Antibody substitutions against a bacterial coiled coil

The target, a coiled coil domain-containing protein from a Deltaproteobacteria bacterium, poses a problem of mixed chemistry. Its helices set acidic and basic side chains close together, with hydrophobic residues between them, so a binder must bury nonpolar surface while accommodating both charges.

Target sequence: MLRKAYLKKLESRLEDWVDEISRIRGEAEKAKADMKITYREQLEVLRSRQERALERIRELRDAGAGNWGKFKSSAEGAVEDLKKAVEDAIAKLRKSA

Starting antibody Fv: VH: QVQLQESGPGLVKPSETLSLTCTVSGGWIRFYPWSWIRQPPGKGLEWIGYISSNGRTEYNPSLKSRVTISVDTSKKQFSLKLSSVTAADTAVYYCARDDYFGLQLVLYIWGQGTMVTVSS VL: QSALTQPASVSGSPGQSITISCTGTSSDVGSSSYVSWYQQHPGKAPKFMIYDVSKRPSGVSNRFSGSKSGNTASLTISGLQAEDEADYYCSSSSYSDKIAFGGGTKLTVL

Heavy and light chain residues carry the prefixes H: and L:, target residues have none, and numbering is sequential along each chain. All structures here are predicted, and every binding outcome comes from scoring their interfaces rather than from measurement. The starting design is the current lead until a mutant replaces it.

The first mutant is H:Tyr32Asn/H:Leu103Tyr. In CDR-H1, H:Tyr32 hydrogen bonds to Glu51 and lies against Leu54, while H:Leu103 in CDR-H3 rests on Lys36 and Arg40. The pair is predicted to weaken binding greatly, and no reliable pose emerges. Asparagine may be too short to replace tyrosine, or the new ring too bulky.

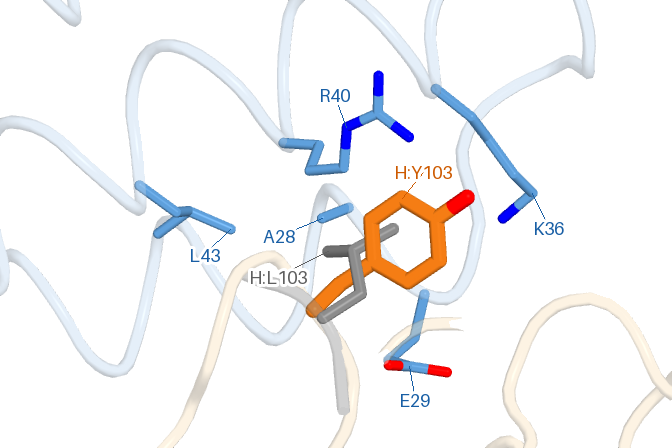
H:Leu103Tyr near Lys36, Arg40 and Leu43, with the old side chain gray, the new one orange and target residues blue. These views use one predicted model apiece and draw its polar contacts as dashes; a bond that most other predictions lack is treated as absent in the text.

H:Gly102Tyr/L:Asp52Leu/L:Lys55Asn alters a glycine that skims Arg25, Arg40, Leu43 and Glu44, along with the CDR-L2 residues that form salt bridges to Arg40 and Glu44, respectively. The mutant underperforms badly in silico. The antibody docks differently, with H:Tyr102 against Glu15 and Asp19 and neither light chain substitution in steady contact. Added bulk and lost charge pairing are both plausible causes.

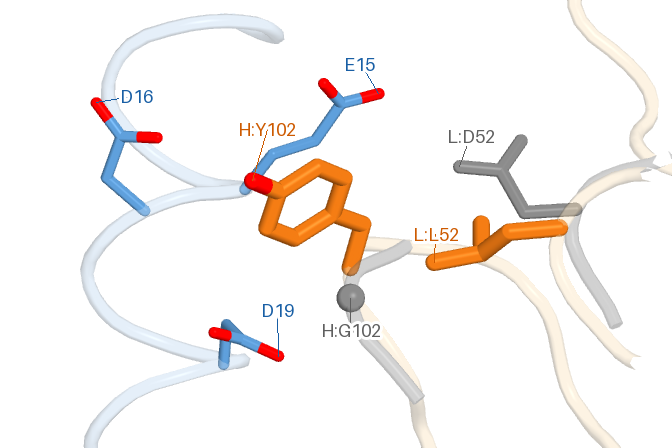
H:Gly102Tyr and L:Asp52Leu with Glu15, Asp16 and Asp19.

H:Trp28His/H:Leu103Arg replaces the CDR-H1 indole covering Glu11, Leu54 and Ile57, and the leucine on Lys36 and Arg40. It is far inferior by the score, with no dependable placement. Histidine offers less hydrophobic surface, and arginine would face like charges, so either could be responsible.

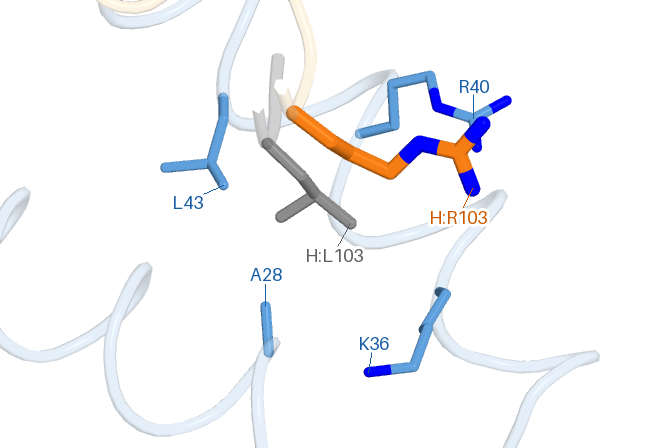
H:Leu103Arg overlaid near Lys36, Arg40 and Leu43.

In H:Tyr100Lys/H:Leu103Ile/H:Tyr108Arg, the original CDR-H3 residues respectively lie on Arg25, rest on Lys36 and Arg40, and graze Arg47. The modelled interface deteriorates severely, leaving the pose uncertain. Positive charges added near target arginines probably repel, although isoleucine's branching could also matter.

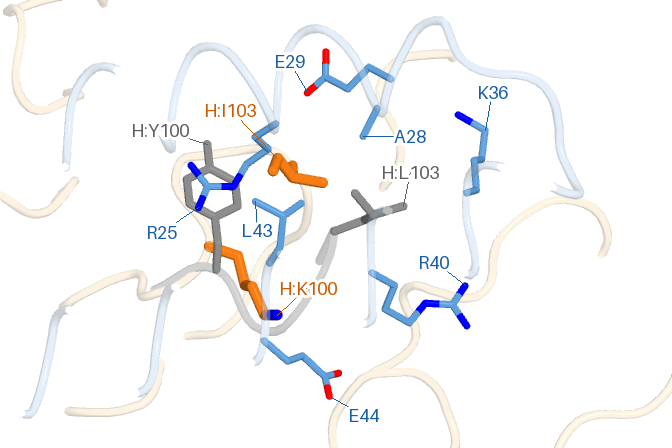
H:Leu103Ile and H:Tyr100Lys overlaid near Arg25, Lys36 and Arg40.

H:Trp28Gly/H:Asp99Asn removes the ring over Glu11, Leu54 and Ile57 and neutralizes a CDR-H3 aspartate that pairs with Arg47 but sits near Glu51. This is predicted to diminish binding sharply, and no trustworthy pose results. Glycine presumably leaves the hydrophobic patch uncovered; the asparagine's share cannot be separated.

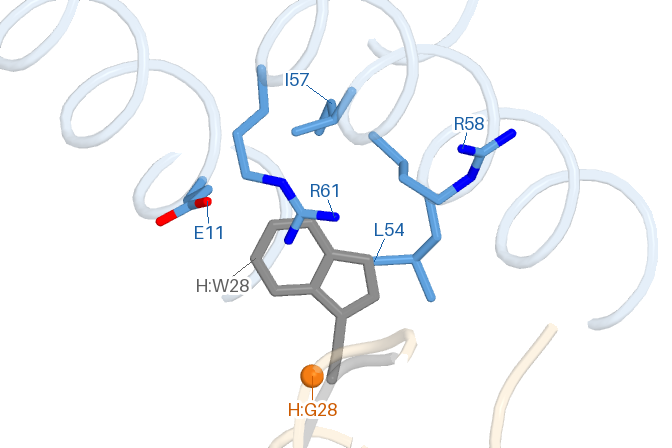
H:Trp28Gly overlaid near Glu11, Leu54 and Ile57.

H:Asp99Trp/H:Leu103Tyr puts aromatics in place of Arg47's salt bridge partner and the leucine against Lys36 and Arg40. The mutant is much inferior by the score. Its position on the target is unresolved, perhaps because the larger side chains crowd CDR-H3.

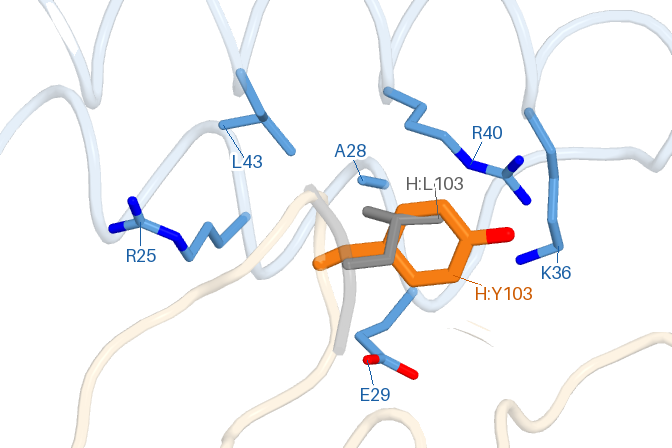
H:Leu103Tyr among Arg25, Lys36, Arg40 and Leu43.

H:Phe101Tyr/H:Gly102Trp changes the ring lying on Arg47 and the adjacent glycine, which has only glancing contacts. Binding is predicted to weaken considerably. H:Tyr101 gains a hydrogen bond to Arg47, and H:Trp102 meets Ala28, Lys36, Tyr39, Arg40 and Leu43. However, the pose shifts, costing H:Tyr32 its packing on Glu51 and H:Asp99 its packing on Arg47. The indole may gain local contacts by displacing the rest of the interface.

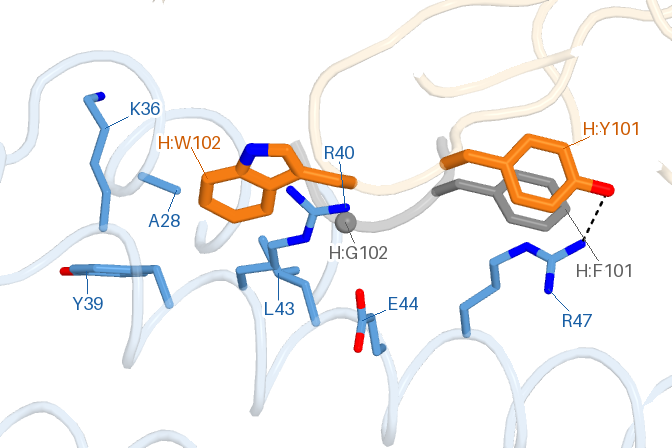
H:Gly102Trp and H:Phe101Tyr with Tyr39, Arg40, Leu43 and Arg47.

H:Trp28Ile/H:Arg97His exchanges the tryptophan on Glu11, Leu54 and Ile57 and a CDR-H3 arginine close to the like-charged Arg47. The mutant underperforms in silico. In a different pose, H:Ile28 just reaches Arg40 and H:His97 has no lasting contact. A branched aliphatic group may be a poor stand-in for a flat ring.

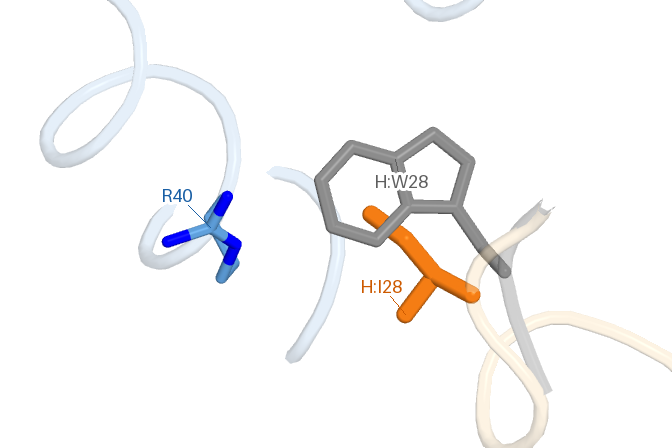
H:Trp28Ile with Arg40.

H:Tyr32Phe/L:Tyr51Met removes the hydroxyl from Glu51's hydrogen bond partner and replaces a framework tyrosine that brushes Glu44. The modelled interface deteriorates greatly, with no credible pose. Since phenylalanine keeps the ring, the hydroxyl may matter, but the methionine confounds that reading.

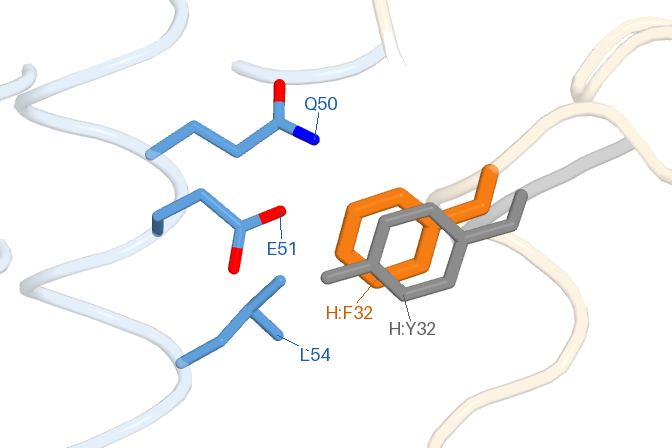
H:Tyr32Phe beside Gln50, Glu51 and Leu54.

H:Tyr32Gly/H:Asp99Thr changes the tyrosine on Glu51 and Leu54 and the aspartate paired with Arg47. It is predicted to diminish binding substantially. The antibody relocates, leaving H:Gly32 without steady contact and H:Thr99 grazing Ser22 and Arg25. Losing both polar attachments probably releases the original pose.

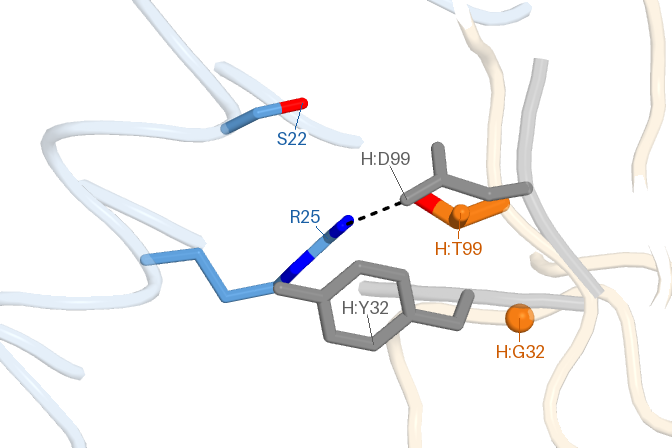
H:Tyr32Gly and H:Asp99Thr with Ser22 and Arg25.

H:Trp28Phe/H:Arg30Lys swaps the indole over Glu11, Leu54 and Ile57 and a CDR-H1 arginine that scarcely reaches Glu15. The pair is predicted to strengthen binding and becomes the current lead. H:Phe28 lies on Leu54, Ile57 and Arg58, while H:Lys30 packs against Glu15 and forms a salt bridge with it. Unlike histidine, glycine or isoleucine, phenylalanine preserves a hydrophobic aromatic face, though the new ion pair could equally explain the gain.

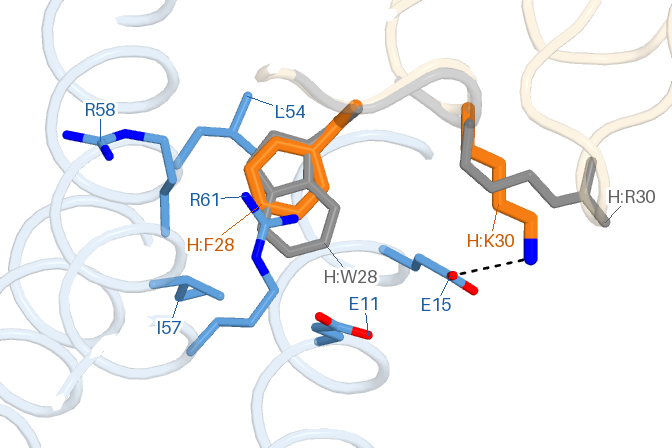
H:Trp28Phe and H:Arg30Lys with Glu15, Leu54, Ile57 and Arg58.

H:Tyr108His/L:Lys55Val replaces the tyrosine grazing Arg47 and a lysine that pairs with Glu44 but also approaches Arg40. The modelled interface improves, and both substitutions carry forward. H:His108 and L:Val55 only brush Arg47 and Arg40, respectively, while L:Tyr51 gains a hydrogen bond to Glu44. That bond and relief of repulsion from Arg40 may outweigh the lost salt bridge.

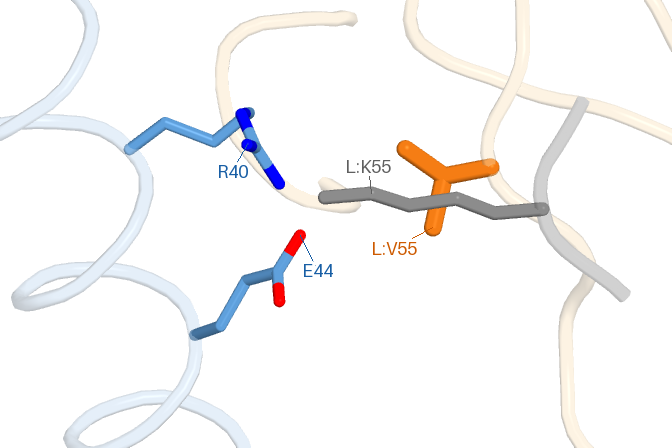
L:Lys55Val near Arg40 and Glu44.

H:Gly27Trp/H:Asp99Asn/L:Tyr95Phe alters a CDR-H1 glycine just touching Arg61, the aspartate between Arg47 and Glu51, and a CDR-L3 tyrosine against Glu29. It outperforms the current lead in silico and replaces it. H:Trp27 covers Leu54 and Glu55, H:Asn99 hydrogen bonds to Glu51, and L:Phe95 contacts Arg25, Glu29 and Leu43, with a backbone hydrogen bond to Glu29. Elsewhere, H:Phe28 reaches Glu11 and the H:Tyr100 backbone bonds to Arg47. Broader packing and an amide in place of a repelled carboxylate may both help. Asparagine's acceptance here suggests that H:Trp28Gly was its earlier handicap.

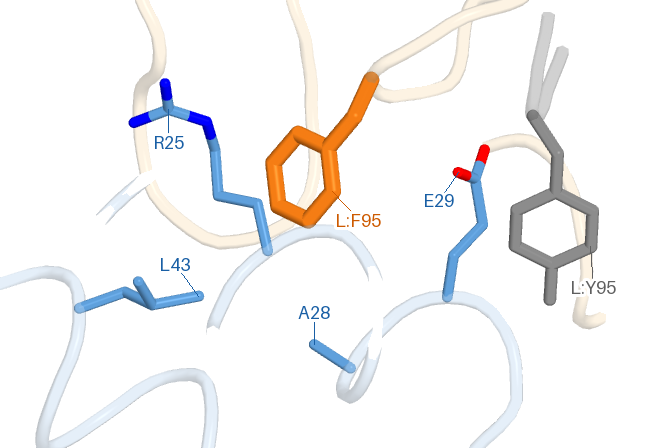
L:Tyr95Phe with Arg25, Ala28, Glu29 and Leu43.

L:Tyr51Lys/L:Ser96Ala changes the hydrogen bond partners of Glu44 and, in CDR-L3, Glu29. The mutant is far inferior by the score and has no reliable pose. Alanine lacks the hydroxyl, and lysine, although complementary to Glu44, may be unable to reproduce tyrosine's packing and bonding.

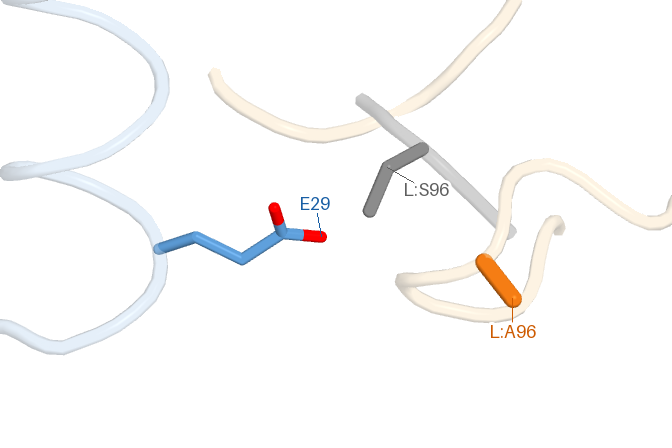
L:Ser96Ala overlaid beside Glu29.

H:Phe31His/H:Tyr32Glu replaces the CDR-H1 ring set among Leu14, Glu15, Val18 and Leu54, and its neighbor bonded to Glu51. Binding is predicted to weaken drastically, with no settled pose. Histidine is probably too polar for that patch, and glutamate would confront Glu51 with its own charge.

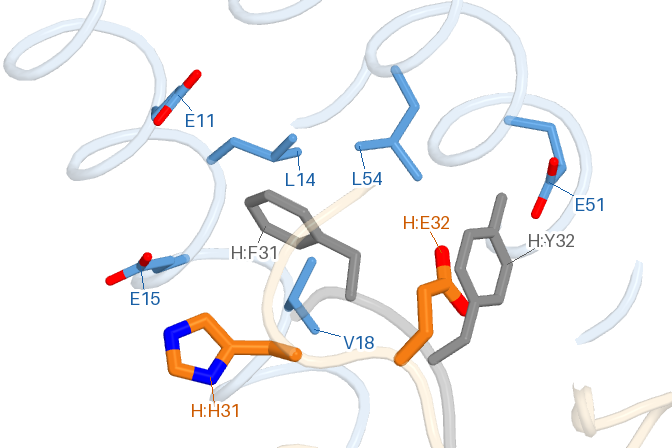
H:Phe31His and H:Tyr32Glu overlaid near Leu14, Val18, Glu51 and Leu54.

L:Ser32Tyr/L:Tyr34Trp enlarges a CDR-L1 serine with no steady contact and a tyrosine that skims Lys36. The modelled interface deteriorates. L:Tyr32 reaches Lys36, but L:Trp34 makes no consistent contact and L:Ser96 loses its hydrogen bond to Glu29. The extra bulk may disturb neighboring CDR-L3.

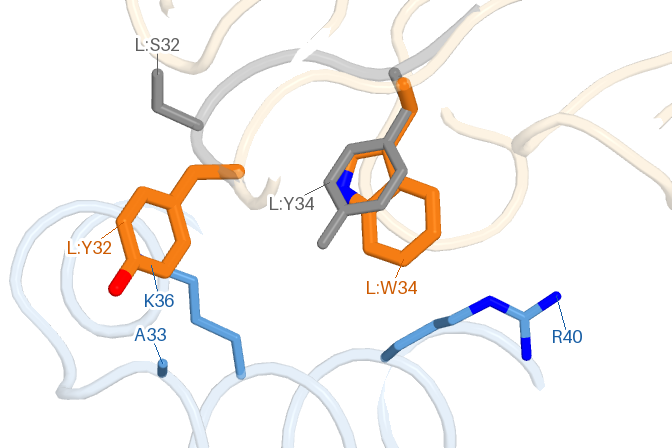
L:Ser32Tyr and L:Tyr34Trp with Ala33, Lys36 and Arg40.

The best design overall carries H:Gly27Trp/H:Trp28Phe/H:Arg30Lys/H:Asp99Asn/H:Tyr108His/L:Lys55Val/L:Tyr95Phe. It is far superior to the start by the score, and its interface is predicted with confidence.

Final sequence: VH: QVQLQESGPGLVKPSETLSLTCTVSGWFIKFYPWSWIRQPPGKGLEWIGYISSNGRTEYNPSLKSRVTISVDTSKKQFSLKLSSVTAADTAVYYCARDNYFGLQLVLHIWGQGTMVTVSS VL: QSALTQPASVSGSPGQSITISCTGTSSDVGSSSYVSWYQQHPGKAPKFMIYDVSVRPSGVSNRFSGSKSGNTASLTISGLQAEDEADYYCSSSSFSDKIAFGGGTKLTVL

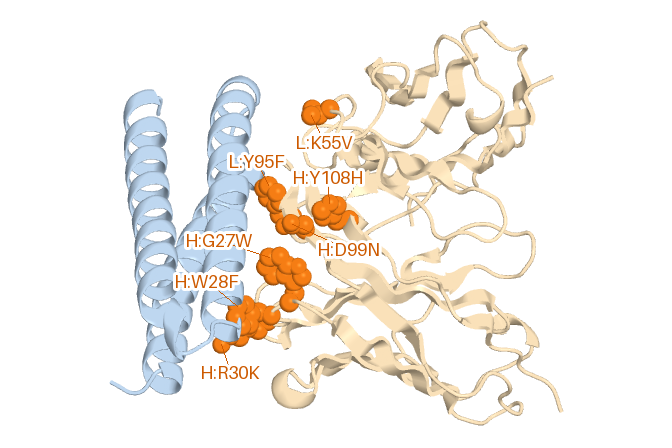
The whole final complex, with the target pale blue, the binder pale orange and side chains that differ from the start as orange spheres.

The predictions favor an aromatic CDR-H1 over the patch of Leu14, Val18, Leu54 and Ile57, with tryptophan at H:27, phenylalanine at H:28 and H:31, and tyrosine at H:32. In CDR-H3 they favor rings at H:100 and H:101 against Arg25 and Arg47, glycine at H:102, whose backbone bonds to Glu44, and leucine at H:103 against Lys36 and Arg40. Phenylalanine at L:95 extends the packing to Leu43.

Much of the favored polar contact comes from neutral hydrogen bond donors: H:Tyr32 and H:Asn99 for Glu51, L:Tyr51 for Glu44, and L:Ser94 and L:Ser96 for Glu29. Salt bridges remain from H:Lys30 to Glu15 and from L:Asp52 to Arg40, but those whose binder partner also faces a like charge appear expendable.

The predictions argue against losing the hydrophobic ring at H:28, replacing H:Tyr32 or H:Leu103, enlarging H:Gly102 or the CDR-L1 side chains, and adding positive charge to CDR-H3. Every substitution was tried in combination, so these preferences at individual positions remain inferences.